Q: What is the target, and where does the binder sit on it?

A: The target is YoeB, a putative bacterial mRNA interferase. The binder, a nanobody, is modelled against its N-terminal strand and the helices that follow. All structures and binding outcomes here are computational predictions, and none has been measured.

Q: Here is the target sequence: MEIVFLPKANDDLDFWKKSGNSIVQKKIHSLLLAISDSPFEGIGKPEPLKYNLTGKWSRRINSEHRIIYAVSEIEQIIKIYSLRGHYN

And here is the starting nanobody: EVQVVESGGGLVQPGGSLRLSCAASGFTLSSSNAAIGWYRQAPGNQHERVAIIYPFDFTQYPDSVKGRFTISRDNAKNTGYLQMNSLKSEDTAVYYCAARRSNEPSFKYWGQGTQVTVSS

This is the structural model for those sequences.
């Protein structure tokens, strides 16, 4: 399934590129591969989100940061909302 | 103006190799977070995606080409590539390079196409 980076996620990609943090960059790559292969299971503790984020999922980059995403079955795409920060 | 232009098509024997190039202009591949895709169309068929490369060099391939085709990019030359190995007659098609911004659901910028013919 194809991946689309929404505007905040695009800004987060730029942040991580400029950071030079190769550990986080490699983790993001592994998580994106896992999401595209099996959106609802696999590495990074996939978790459905609740309340105002119902329909979205998270994967753990590290203790501080998450990938927030959703699956659009109609469009056959995975929308990446965020790759930076911790959802409260 | 955003453009992508393909090159490198031609006639090749079964089992042979070709490398296609996709020169981008009007945007920078690395700073725009664009995805580059390669699609192909044989006469009478719909477009088939054969490769996508994303930011952080994450790649996707359909089973029909996996292990034989490799997508890559060179940010310094602002160019994408498709290395096609172990070519089969079924790979005969017009090959298109396409570009998509990360926040768009579909590819907007398409090249003119380059013919690849695999025959003995």
């Amino acid at each position: 399934m194809e991946i689309v980076f929404l505007p905040k996620a695009n800004d987060d990609l730029d942040f991580w590129k400029k950071s030079g943090n190769s550990i986080v960059q490699k983790k993001i790559h592994s998580l994106l591969l896992a999401i595209s292969d099996s959106p609802f299971e696999g590495i990074g503790k996939p978790e459905p989100l609740k309340y105002n984020l119902t329909g979205k999922w998270s994967r753990r980059i590290n203790s501080e940061h998450r990938i927030i995403y959703a699956v659009s079955e109609i469009e056959q795409i995975i929308k990446i909302y965020s790759l930076r920060g911790h959802y409260n | 103006e955003v453009q992508v232009v393909e090159s490198g098509g031609g006639l090749v024997q079964p089992g042979g190799s070709l490398r296609l190039s996709c020169a981008a202009s009007g945007f920078t591949l690395s700073s725009s977070n664009a995805a580059i895709g390669w699609y192909r169309q044989a006469p009478g068929n719909q477009h088939e995606r054969v490769a996508i490369i994303y930011p952080f060099d994450f790649t996707q391939y359909p089973d029909s080409v996996k292990g034989r085709f490799t997508i890559s990019r060179d940010n310094a030359k602002n160019t994408g590539y498709l290395q096609m190995n172990s070519l089969k007659s079924e790979d005969t098609a017009v090959y298109y390079c396409a570009a998509r911004r990360s926040n768009e659901p579909s590819f907007k910028y398409w090249g003119q196409g380059t013919q690849v013919t695999v025959s003995s």

With each chain numbered sequentially, not by an antibody scheme, what does the nanobody change Q60Y do?

A: The modelled interface deteriorates sharply. Q60, in CDR2, hydrogen bonds to the backbone of target M1, whereas the tyrosine mutant cannot be placed reliably on the target. A bulky ring may not fit where the flexible amide does. The starting design remains the running best.

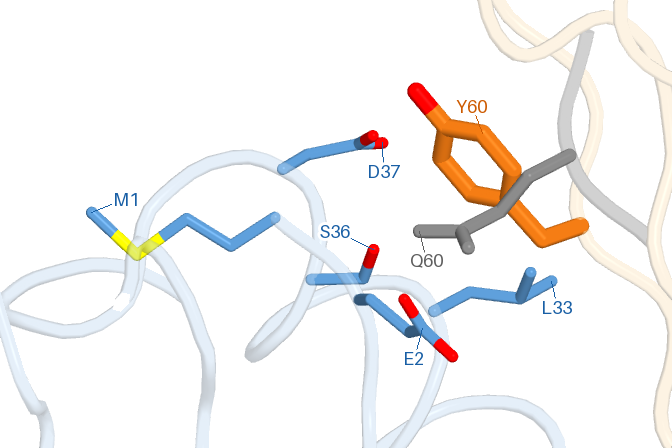
Q60Y is shown with target M1, E2, L33, S36 and D37, with the old side chain gray, the new one orange and target residues blue. Each close-up shows one of several predicted models, with close polar atoms joined by dashes; the description keeps to bonds found in a majority of the models.

Q: What about S32N and N33D together, in CDR1?

A: The pair is predicted to be helpful and becomes the running best. Binder S32 has no consistent partner, while N32 hydrogen bonds to target D14. Binder N33 bonds to target N10, D14 and K17 and rests against L13, but D33 only grazes N10. Binder S30, P55 and N103 also lose contacts, while Y54 gains target F5 and F56 gains target H29. Neither change can take the credit alone.

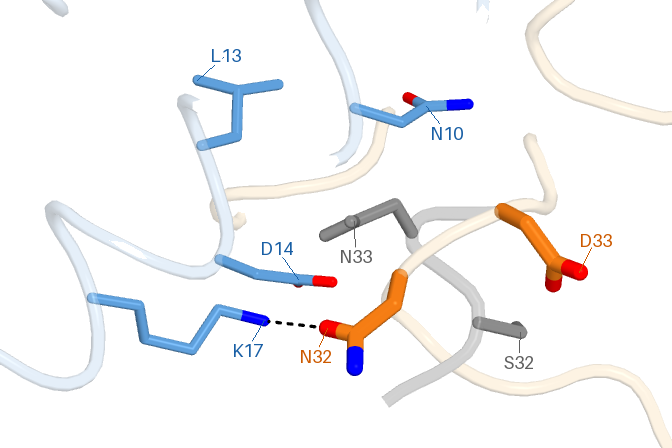
S32N and N33D are shown with target N10, L13, D14 and K17.

Q: With that pair in place, how does N103T fare?

A: It is predicted to be harmless but brings no gain, so it is not kept. In CDR3, N103 brushes the target from V4 to P7. Threonine packs against target L6 and P7, but binder S102 stops packing against target F5, and the two effects may cancel.

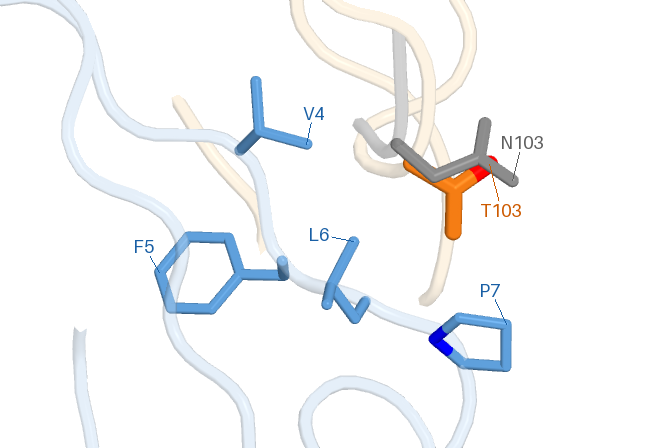
N103T is shown beside target V4, F5, L6 and P7.

Q: And Q60Y on this running best?

A: It is predicted to destabilize the complex severely and is dropped. Here binder Q60 hydrogen bonds to target S36 as well as the M1 backbone. With tyrosine there is again no trustworthy model of the complex, which suggests that this spot suits a slimmer polar side chain.

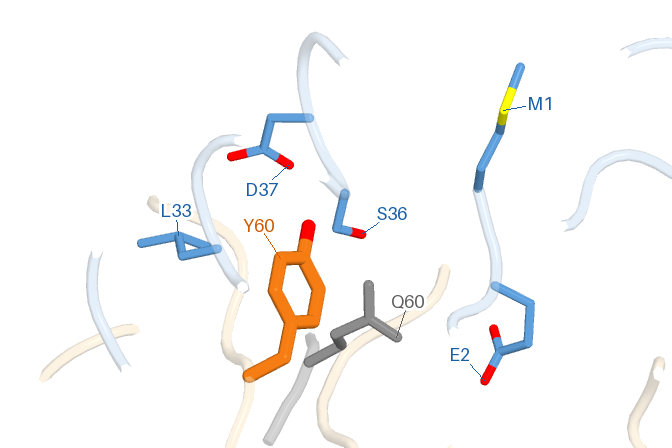
Q60Y is shown among target M1, E2, L33, S36 and D37.

Q: What happens with P55T in CDR2?

A: The modelled interface is essentially unchanged, and proline stays. Either residue lies against target F5, so the contact seems to need a compact side chain more than the proline ring itself.

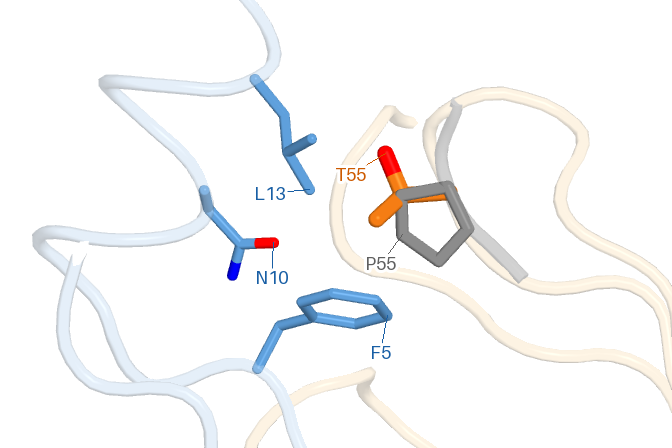
P55T is shown with target F5, N10 and L13.

Q: What does N103G do?

A: This mutant is predicted to be very harmful and is set aside. Where asparagine touches the target only lightly, glycine forms a backbone-to-backbone hydrogen bond with target F5. Binder S102, however, loses both its own backbone bond to F5 and its packing there. The flexibility of glycine may let the loop slip into a poorer alignment with the strand.

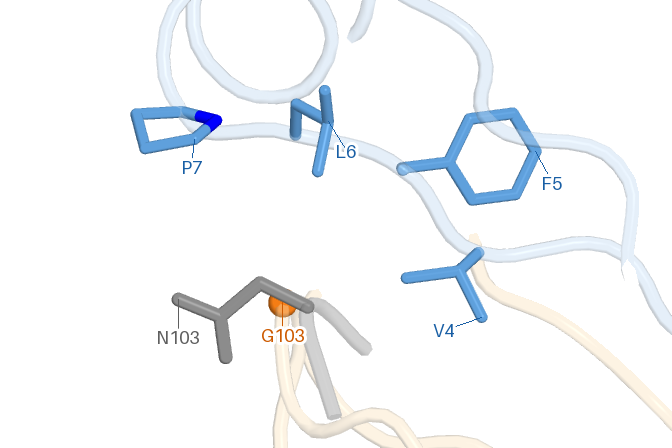
N103G is shown beside target V4, F5, L6 and P7.

Q: How about N32V combined with D57Q?

A: The modelled interface deteriorates, so neither change is carried forward. Binder N32 hydrogen bonds to target D14, while valine can only rest against it, a poor match for a carboxylate. In CDR2, D57 and Q57 both just graze target H29, and binder Q60 loses its bond to target S36. The lost polar contacts are a plausible cause, though the blame cannot be divided between the changes.

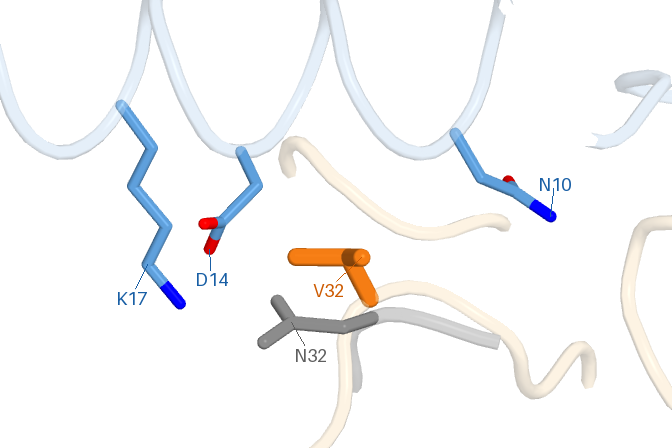
N32V is shown with target N10, D14 and K17.

Q: And R100H with S102T, both in CDR3?

A: Together they are predicted to destabilize the complex greatly, and the running best stands. Binder R100 forms a salt bridge with target E2 and bonds to the I3 backbone, while binder S102 pairs with the backbone of target F5 and bonds to N10. The mutant has no dependable placement. Histidine is shorter than arginine and mostly uncharged, and threonine adds a branch near the backbone, so either could be responsible.

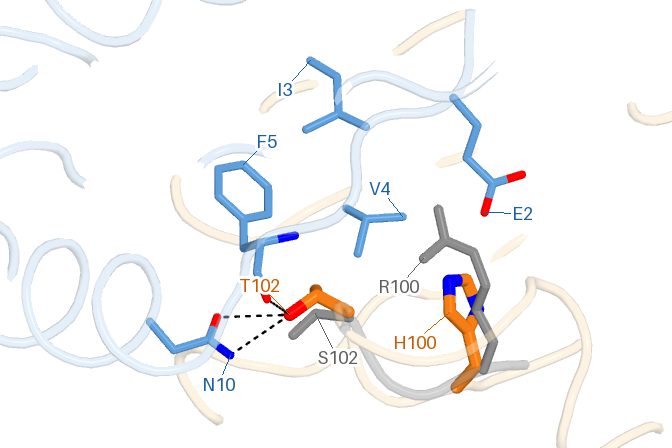
R100H and S102T are shown with target E2, I3, V4, F5 and N10.

Q: What comes of Y54T?

A: It is predicted to be highly harmful, and tyrosine stays. Y54, in CDR2, lies against target I3 and F5 and hydrogen bonds to the I3 backbone. With threonine the model settles on no convincing arrangement, probably because so short a side chain cannot cover that surface or reach the backbone.

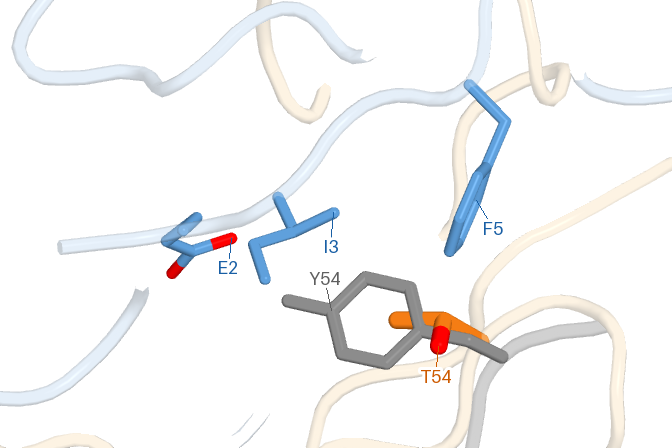
Y54T is shown with target E2, I3 and F5.

Q: What about F58V, in the same loop?

A: The modelled interface improves, making this mutant the running best. Binder F58 contacts target I3, L32 and L33; valine keeps the leucines and exchanges I3 for H29. Binder N32 and P55 now pack against target L13, and Y54 against target E2, although F56 stops packing against target H29 and Q60 loses its bond to target S36. A smaller hydrophobic group may let the loop settle more comfortably on the helix.

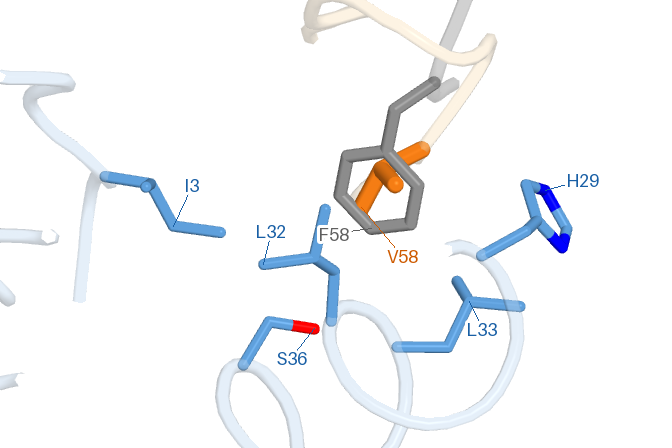
F58V is shown with target I3, H29, L32, L33 and S36.

Q: With V58 in place, what does Y54R do?

A: The modelled interface deteriorates badly, and the change is dropped. Arginine makes a salt bridge with target E2 but gives up the tyrosine's packing against E2, I3 and F5 and its bond to the I3 backbone. Binder R49 and I52 also stop packing against E2, though F56 gains target H29 and P105 gains target I77. Taken with the threonine result, this suggests that the aromatic ring and its hydroxyl matter more than an added charge pair.

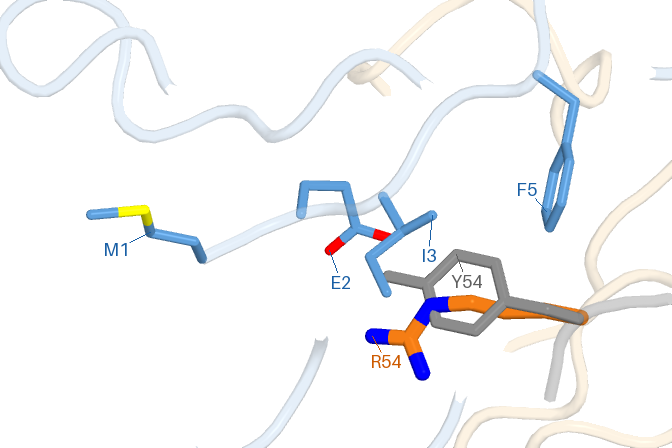
Y54R is shown with target M1, E2, I3 and F5.

Q: What about D33N, which restores the starting residue?

A: It is predicted to stabilize the complex and joins the running best. Binder D33 hardly reaches target N10, whereas N33 hydrogen bonds to N10, D14 and K17 and packs against L13. The backbone of binder S30 regains target K17, while N32 lets go of target L13 and D14, and D57 loses a backbone bond to target H29. An amide can both donate and accept hydrogen bonds, which probably suits this patch better than a negative charge beside target D14.

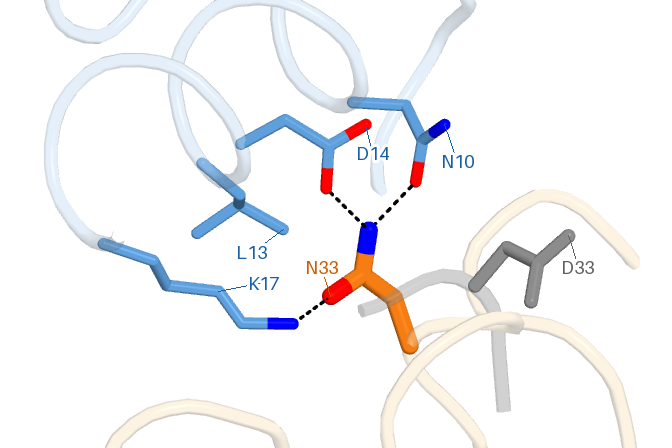
D33N is shown with target N10, L13, D14 and K17.

Q: How does N103T fare in this background?

A: Here it is predicted to be helpful, and it is kept. Binder N103 only skims target V4 and F5, while T103 packs against N10. The same change is neutral in the earlier background, where threonine meets target L6 and P7 and binder S102 loses packing. Its value therefore seems to depend on how the rest of the nanobody seats the loop.

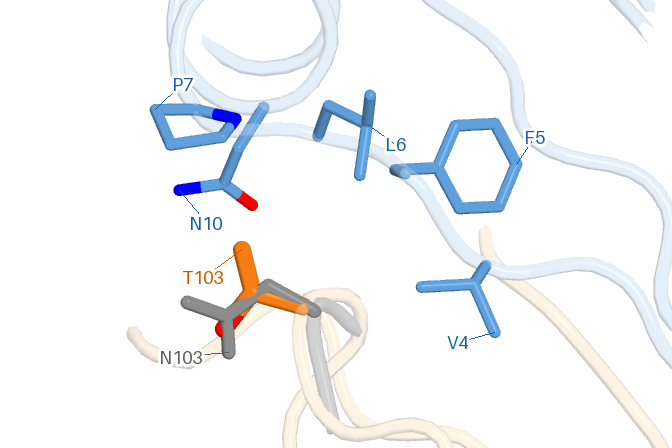
N103T is shown with target V4, F5, L6, P7 and N10.

Q: And D57N?

A: The change is predicted to be harmless, with no real benefit, so aspartate stays. Both residues make only glancing contact with target H29, which suggests that the charge matters little. Binder P55 loses its packing against target F5 at no evident cost.

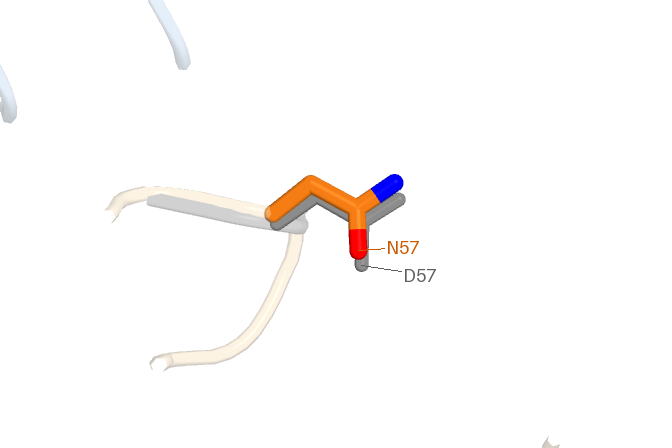
D57N is shown alone, with no target residue close enough to be drawn.

Q: What does R100N do?

A: It is predicted to destabilize the complex and is not kept. Arginine's salt bridge to target E2 and bond to the I3 backbone disappear, and asparagine finds no lasting partner. Binder Y39 and I52 lose their contacts with E2 too. Both length and positive charge probably matter at this position.

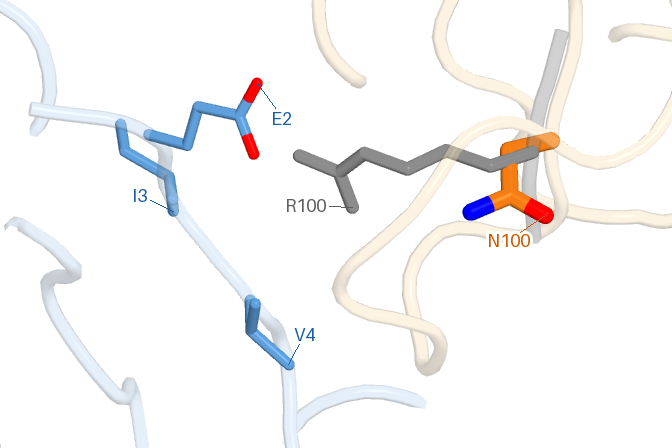
R100N is shown with target E2, I3 and V4.

Q: What happens with N33V?

A: The modelled interface deteriorates steeply, and asparagine stays. Valine cannot reproduce its side-chain hydrogen bonding around target N10, D14 and K17, and merely brushes N10. Binder N32 picks up target L13 and Y54 picks up target F5, while S102 stops packing against F5. Like aspartate, valine has no side-chain donor, which may be why neither engages this patch.

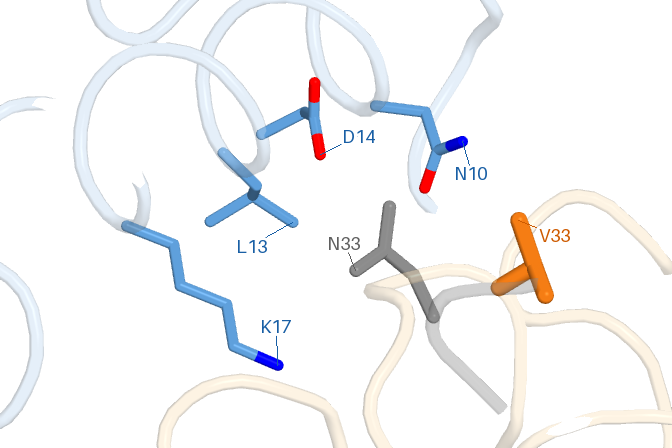
N33V is shown with target N10, L13, D14 and K17.

Q: Which design is best overall?

A: The one carrying S32N, F58V and N103T, with N33 as it is in the start. Its modelled interface improves greatly on the starting one and is predicted with confidence.

Its sequence is: EVQVVESGGGLVQPGGSLRLSCAASGFTLSSNNAAIGWYRQAPGNQHERVAIIYPFDVTQYPDSVKGRFTISRDNAKNTGYLQMNSLKSEDTAVYYCAARRSTEPSFKYWGQGTQVTVSS

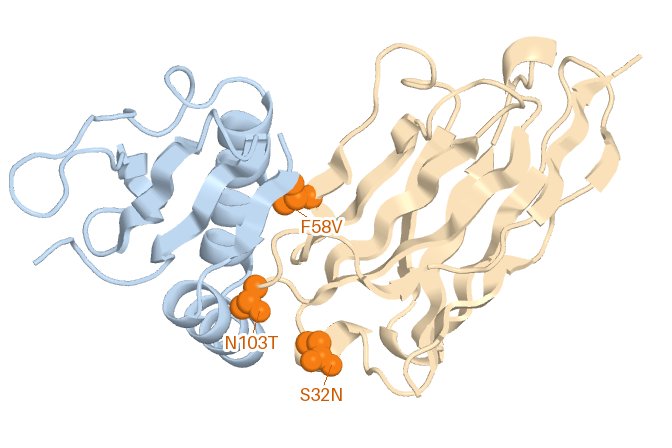
The whole final complex is shown with the target pale blue, the binder pale orange and the side chains that differ from the start as orange spheres.

Q: So what does this target want from a binder?

A: Along the target's first strand, the predictions favor a long, positive side chain at binder position 100, joining framework R49 and Y39 around target E2. They also favor partners for the exposed backbone: binder Q60 for target M1, Y54 and R100 for I3, and S102 for F5.

On the helices, they favor an amide at binder position 33, facing target N10, D14 and K17, and a compact hydrophobic residue at 58, against target L32 and L33. Binder F56 covers target L13, W16, K17, Q25 and I28, though no mutant tests it. Threonine at binder 103 can help depending on its surroundings, while 55 and 57 tolerate the modest single changes tried. The contribution of S32N alone is unresolved.

The predictions disfavor tyrosine at binder position 60, threonine or arginine at 54, a short neutral residue at 100, glycine at 103, and valine or aspartate at 33. A new salt bridge or hydrogen bond is worth little if it displaces the contacts around it.